Tuning a nanobody against a DUF1997 protein

The starting design is a nanobody that sits against a helical face and a neighbouring strand of its target, a DUF1997 domain-containing protein from Cyanobacteriota.

Target sequence: MYLKFRASQSVSLSVDTPTGQLQHYLRQPQRLVYALTDPTRVEFLGGDRFRLKMRPLNFLMVSLQPTVDLAVQATSEGCLQLRSLGCDIRGVDYINRRFHLELKGYLRPQATATGTDLIGVADLEVGVDIPSPLDFTPRPILEATGNSLLKSVLLTIKQRLMQHLVADYQRWLTEVEVNHTEDWLVSVPASSV

Starting binder sequence: QVQLQESGGGLVQAGGSLRLSCAASGRTDGLIVMGWFRKAPGKEREFVAAIILDTGSIYYADSVKGRFAFSRDNAKNTVYLQMNSLKPEDTAVYYCVAIELVVGEIDQPSVKIYWGQGTQVTVSS

The predicted pose of the binder on its target:
Amino acid sequence: MYLKFRASQSVSLSVDTPTGQLQHYLRQPQRLVYALTDPTRVEFLGGDRFRLKMRPLNFLMVSLQPTVDLAVQATSEGCLQLRSLGCDIRGVDYINRRFHLELKGYLRPQATATGTDLIGVADLEVGVDIPSPLDFTPRPILEATGNSLLKSVLLTIKQRLMQHLVADYQRWLTEVEVNHTEDWLVSVPASSV
Amino acid sequence: QVQLQESGGGLVQAGGSLRLSCAASGRTDGLIVMGWFRKAPGKEREFVAAIILDTGSIYYADSVKGRFAFSRDNAKNTVYLQMNSLKPEDTAVYYCVAIELVVGEIDQPSVKIYWGQGTQVTVSS
């Protein structure tokens, strides 16, 4: 039985910061990917491409290990754009032959009276061939389960974005400040003691 | 962990009624589906009825539509199966089922299926 699952999530996160500064930070797709994921499970493929190796996951009675290739781009205005390029499944060969995963999303800054809002949307679609033992479960139940699984994936991503992006942004601001301070220290003569 | 406690099985004459109950306890806030399956001697296990908890949508096997009524009590995490107009063909062990969505890390979402111990329903002719 071939099934399609879908989920969509949106985010709005207020950041007390000048919009231009946040825009500059967001133009670092490589930094953001590593800040928002487990770095031991991400491989940089060159250019704008990344490979995310997921741990084995269980869907009903089937164990799958997805590897997803992603393109992550930033516009000059700091809009991040994400799309999946492909997904490979280890564990069950017949599932891998008909498996489809499409992830699309964006995250953009929008100036407000008090700072900047980060506004984003992500859409996830999965198509998969469900083996016959699961045919005891009616199609609507399988679809609700699969859609809920995809929704939980997107909610987990959203939670990590809200918890980790601001922290990494603050760290980036400190790195810029430290580099400026080091430039001033280099100009101080050692004999002035 | 989710624990399922079933009750309400027994012996009944054809045309009679029984009401099955299944109470879920433990880590119940991740449950997305609850329902009933049955296993008769010499037959494969088959779907009877289920609810999708977030929408309240209820589904029945064709063999029980119009005779069985599924309901729930949200306050008690309990589902019920009212079985009316029982036939000898309804004789089976009835199992409560729950499906939990497990969310912990971005790279390891999963679902888990929990089965009750089963309750015998016997319909005499």

Residues are numbered sequentially along each chain, not by an antibody scheme. The binder's CDR1, CDR2 and two framework phenylalanines cover the target from Phe136 to Thr145. Its CDR3 reaches from target Ser148 and Ser152 across to Arg55 and the strand at Asn58. All the structures here, and all verdicts on whether binding rises, falls or holds, come from computation rather than measurement. Each mutant is built on the running best and compared with it.

1. Q: Binder Asp107, in CDR3, packs against target Arg55 and forms a salt bridge with it. Does Asp107→Asn compromise binding? A: No, it is predicted to strengthen it, and the substitution is carried forward. The neutral Asn107 only grazes Arg55, while binder Val111 gains contact with target Leu149. The loop may settle better without the ion pair, though the contacts do not establish why.

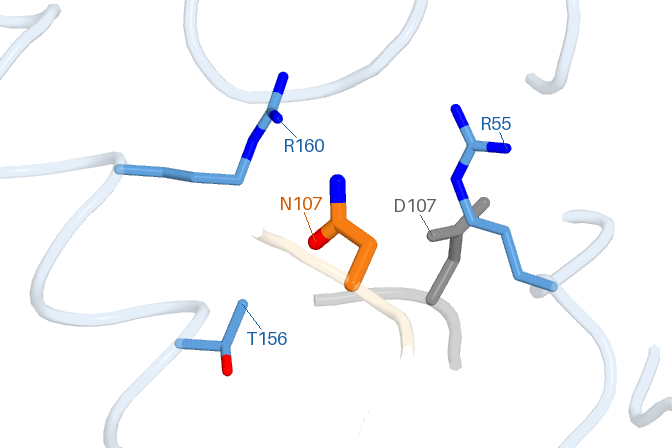
Asp107→Asn near target Arg55, Thr156 and Arg160, with the old binder laid onto the new pose, the old side chain gray, the new one orange and target residues blue. Throughout, dashed lines are the polar contacts of just the one model drawn; the text counts only contacts that most of the models share.

2. Q: Binder Tyr59, in CDR2, rests on target Pro140 and Ile141. Would Tyr59→Thr make the binder hold the target any differently from the running best? A: Essentially no differently, by prediction, so Tyr59 stays. Threonine just brushes Pro140, and binder Gln108 picks up packing on target Arg55. The aromatic ring seems dispensable despite its contacts.

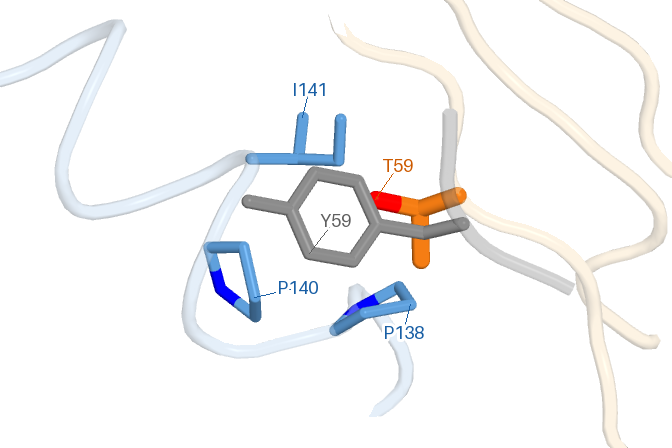
Tyr59→Thr beside target Pro138, Pro140 and Ile141.

3. Q: Binder Ile32, in CDR1, packs against Thr145 on the target helix. Would the Ile32→Tyr mutant be preferred for engaging the target? A: No, the running best is predicted to bind far better. Tyr32 lies on target Ala144 and Ser148 instead. Binder Gln108 gains a hydrogen bond to target Asn58, but binder Val111 loses its packing on target Leu60. The large ring probably shifts how the nanobody sits.

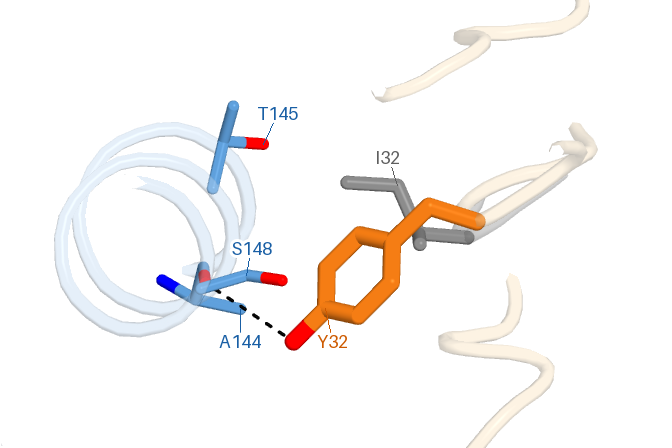
Ile32→Tyr beside target Ala144, Thr145 and Ser148.

4. Q: Binder Val103, in CDR3, makes only glancing contact with target Ser152. In your view, is Val103→His a gain or a loss for binding? A: Seemingly neither; the prediction is a wash, and Val103 remains. Histidine forms a hydrogen bond to Ser152, but at the interface's edge such a bond may merely replace one made with water.

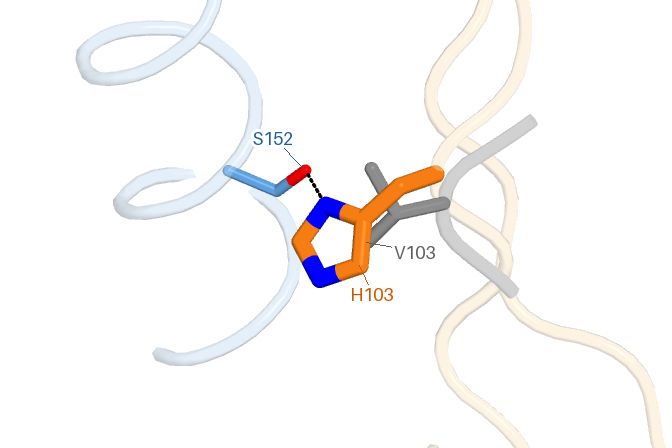
Val103→His beside target Ser152.

5. Q: Binder Leu101, in CDR3, lies against Ser148, Leu149 and Ser152 of the target helix. Tell me if Leu101→Phe compromises binding. A: Yes, predicted binding is severely compromised, and the mutant is dropped. It cannot be placed reliably on the target, so there are no new contacts to read. A rigid ring may be too bulky this close to the helix.

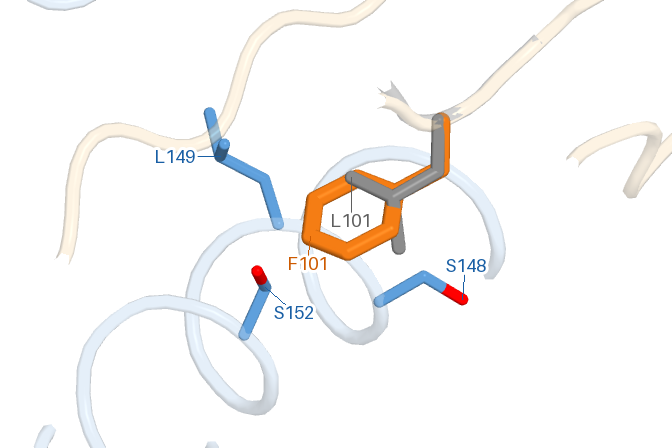
Leu101→Phe, laid onto the earlier design's pose, beside target Ser148, Leu149 and Ser152.

6. Q: Binder Ile52, in CDR2, packs against target Ile141 and Ala144. Would Ile52→Tyr change how well the binder holds on? A: Yes, it is expected to bind much more weakly, so Ile52 stays. Tyrosine keeps the contact with Ala144 but loses Ile141. A compact, branched side chain apparently fits this nonpolar patch better than a long, flat one.

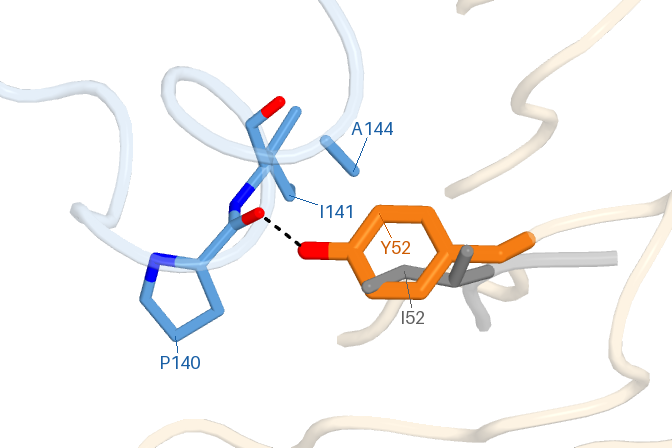
Ile52→Tyr beside target Pro140, Ile141 and Ala144.

7. Q: Binder Ile32 touches target Thr145, binder Ile52 touches Ile141 and Ala144, and binder Leu101 touches Ser148, Leu149 and Ser152. Would a mutant combining Ile32→Tyr, Ile52→Leu and Leu101→Val be preferred over the running best? A: No, its computed binding is far poorer, and none of the three is kept. Tyr32 spreads over target Ala144, Thr145 and Ser148, while Leu52 and Val101 hardly reach the helix. Tyr32 was already damaging alone and could account for the loss, so the other two cannot be judged separately.

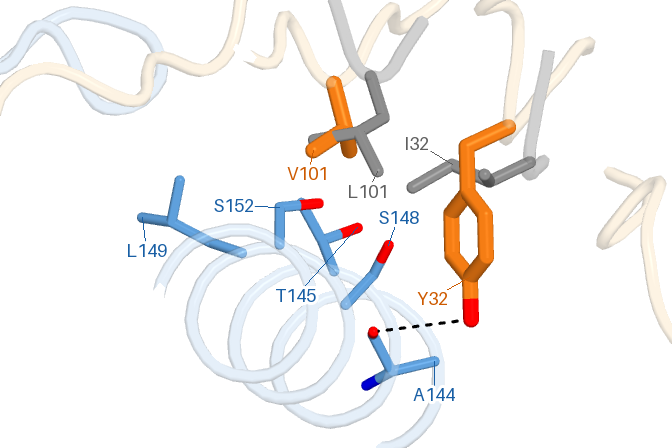
Ile32→Tyr and Leu101→Val beside target Ala144, Thr145, Ser148, Leu149 and Ser152.

8. Q: Binder Val111, in CDR3, makes backbone-to-backbone hydrogen bonds with target Asn58 and Leu60, and packs among the target's Phe59, Leu60, Thr145 and Leu149. Would you call Val111→Tyr a gain or a loss? A: A large predicted loss, so Val111 is retained. No trustworthy bound arrangement emerges. Valine suits an extended backbone and a tight space between strand and helix, where tyrosine likely has no room.

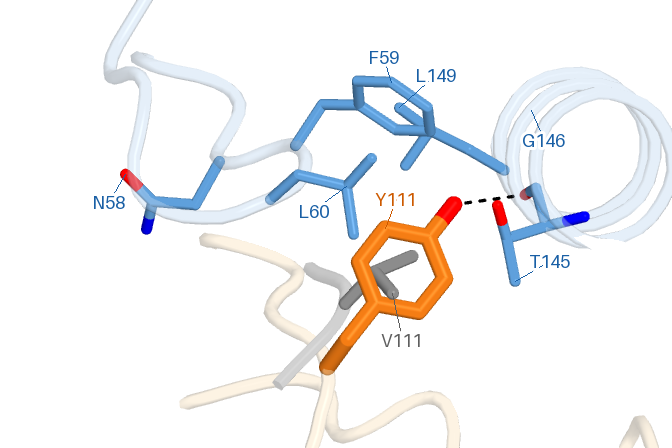
Val111→Tyr among target Asn58, Phe59, Leu60, Thr145, Gly146 and Leu149.

9. Q: Binder Leu31 in CDR1 and Ile106 in CDR3 have no lasting target contact, while binder Leu101 packs on target Ser148, Leu149 and Ser152. Do Leu31→Ile, Leu101→Asn and Ile106→Asp together compromise binding? A: They don't; modelled binding improves, and all three are carried forward. Asn101 hydrogen-bonds to both serines and to the backbone of Ser148, binder Asp106 and Gln108 pack on target Arg55, and Ile31 still makes no consistent contact. Binder Val111 loses packing on target Phe59 and Leu60. An amide plausibly suits the serine hydroxyls, and an acid the nearby arginine, but no single substitution can take the credit.

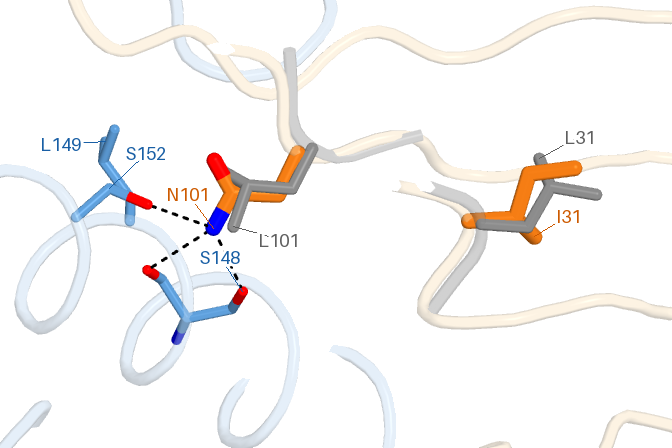
Leu101→Asn and Leu31→Ile, with target Ser148, Leu149 and Ser152.

10. Q: Binder Gln108, in CDR3, now hydrogen-bonds to the backbone of target Arg55 and Pro56 and packs on both, as well as on Leu57. Would Gln108→Thr leave the binder binding any differently? A: Not appreciably, in the prediction, and Gln108 stays. Threonine keeps only the packing on Leu57, which suggests that the hydrogen bonds to this target loop add little overall.

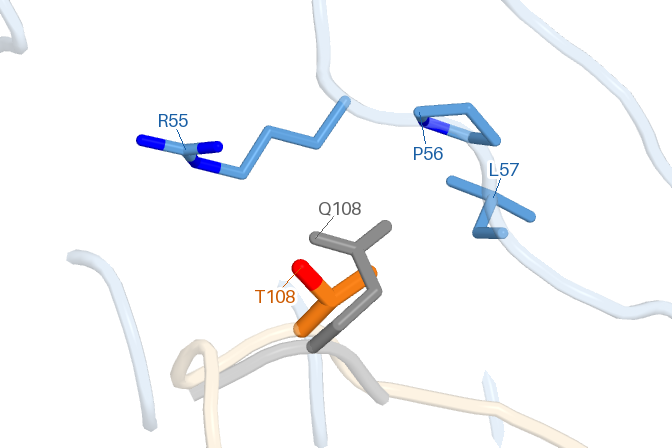
Gln108→Thr beside target Arg55, Pro56 and Leu57.

11. Q: Binder Ser110, in CDR3, sits against Asn58 on the target strand. Would the Ser110→Leu mutant be the better choice for engaging the target? A: No, the running best is predicted to bind better and stands. Leucine only skims target Asn58 and Leu149. Binder Asn107 gains a backbone hydrogen bond to target Thr156, but binder Gln108 loses its bond to Arg55 and its packing on Leu57, and binder Phe47 leaves target Thr137. The larger, nonpolar side chain seems to nudge CDR3 out of place.

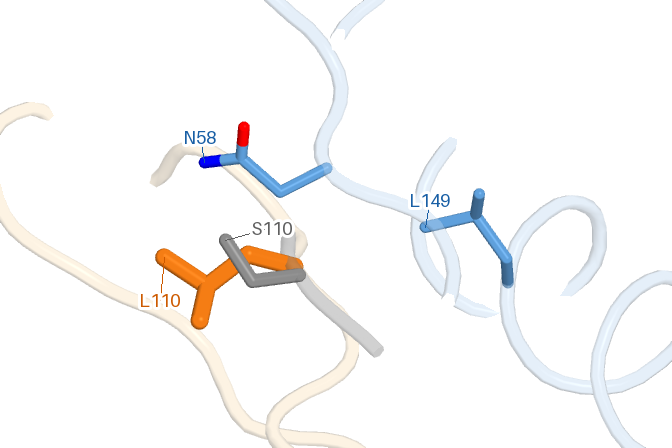
Ser110→Leu beside target Asn58 and Leu149.

12. Q: Binder Ile32 by now only lightly touches target Ala144, Thr145 and Ser148. Would you kindly tell me whether Ile32→Gly is a gain or a loss? A: A large loss in computed binding, so Ile32 is kept. Glycine makes no stable target contact, binder Asn101 loses its hydrogen bond to target Ser152, and binder Phe47 loses target Thr137. With both tyrosine and glycine faring badly, a medium-sized side chain here may brace the neighbouring loops.

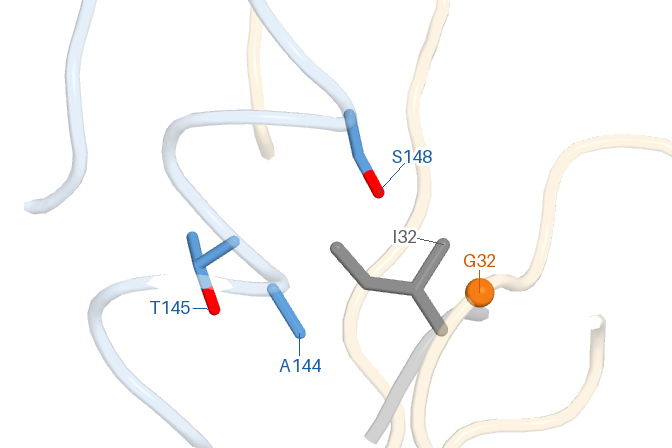
Ile32→Gly beside target Ala144, Thr145 and Ser148.

13. Q: Binder Lys112, in CDR3, is in faint contact with target Asn58 and Leu60. Tell me if Lys112→Tyr compromises binding. A: It doesn't; predicted binding strengthens, and this mutant becomes the running best. Tyr112 packs on Asn58 and hydrogen-bonds to it, and binder Val111 regains target Leu60. Tyrosine probably offers the strand a broader, firmer surface than flexible lysine does.

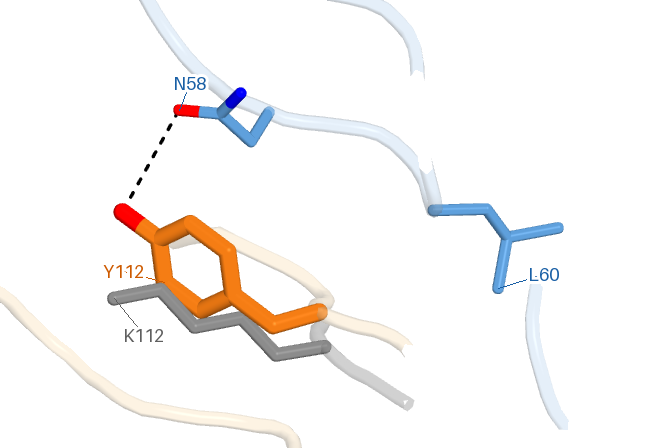
Lys112→Tyr beside target Asn58 and Leu60.

14. Q: Binder Ile99, in CDR3, packs against target Leu60 and Thr145. Would Ile99→Ser alter binding relative to the running best? A: Yes, it is predicted to weaken it, so Ile99 remains. Serine hydrogen-bonds to Thr145, and binder Ile32 closes in on target Thr145 and Ser148, but both position 99 and binder Val111 lose target Leu60. The new bond apparently cannot repay the lost hydrophobic packing.

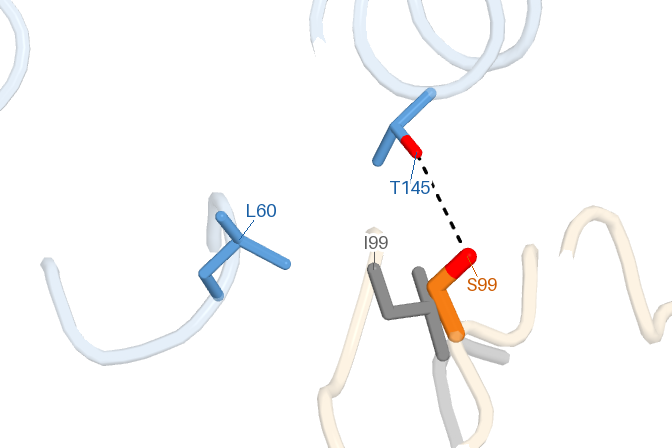
Ile99→Ser beside target Leu60 and Thr145.

15. Q: Binder Asn107 now just grazes target Thr156. Would the Asn107→Gly mutant be preferred over the running best? A: No; neither is predicted to bind better, and Asn107 stays. Glycine makes the same marginal contact. This hints that the earlier gain at this position owed more to removing aspartate than to adding asparagine.

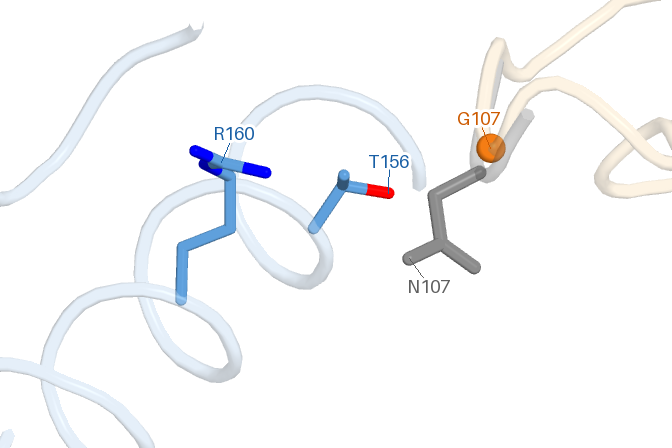
Asn107→Gly near target Thr156 and Arg160.

The best design overall is the mutant from trial 13, carrying Leu31→Ile, Leu101→Asn, Ile106→Asp, Asp107→Asn and Lys112→Tyr. It is predicted to bind far better than the starting design, with a confidently modelled interface.

Final binder sequence: QVQLQESGGGLVQAGGSLRLSCAASGRTDGIIVMGWFRKAPGKEREFVAAIILDTGSIYYADSVKGRFAFSRDNAKNTVYLQMNSLKPEDTAVYYCVAIENVVGEDNQPSVYIYWGQGTQVTVSS

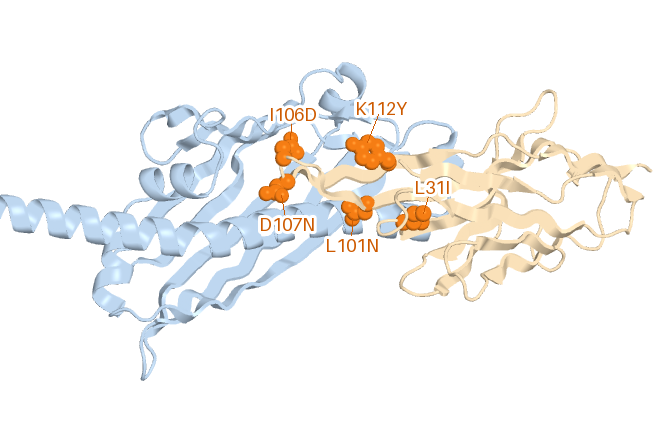
The whole final complex, with the target pale blue, the binder pale orange and side chains that differ from the start as orange spheres.

Against this target, the predictions favor a CDR3 that pairs backbone to backbone with target Asn58 and Leu60. On the binder, that calls for a compact valine at 111, a small serine at 110, a tyrosine at 112 against Asn58, and a hydrophobic isoleucine at 99 against Leu60. Along the target helix, they favor medium-sized aliphatic side chains at binder positions 32 and 52. Binder Asn101 facing the target's two serines and Asp106 near its Arg55 are favored as part of a joint change, and position 107 does better neutral than acidic.

Binder positions 59, 103 and 108 tolerate the substitutions tried, so a contact alone says little about a residue's worth. The predictions argue against aromatic rings at binder positions 32, 52, 101 and 111, against glycine at 32 or leucine at 110, and against trading the hydrophobic packing at 99 for a hydrogen bond.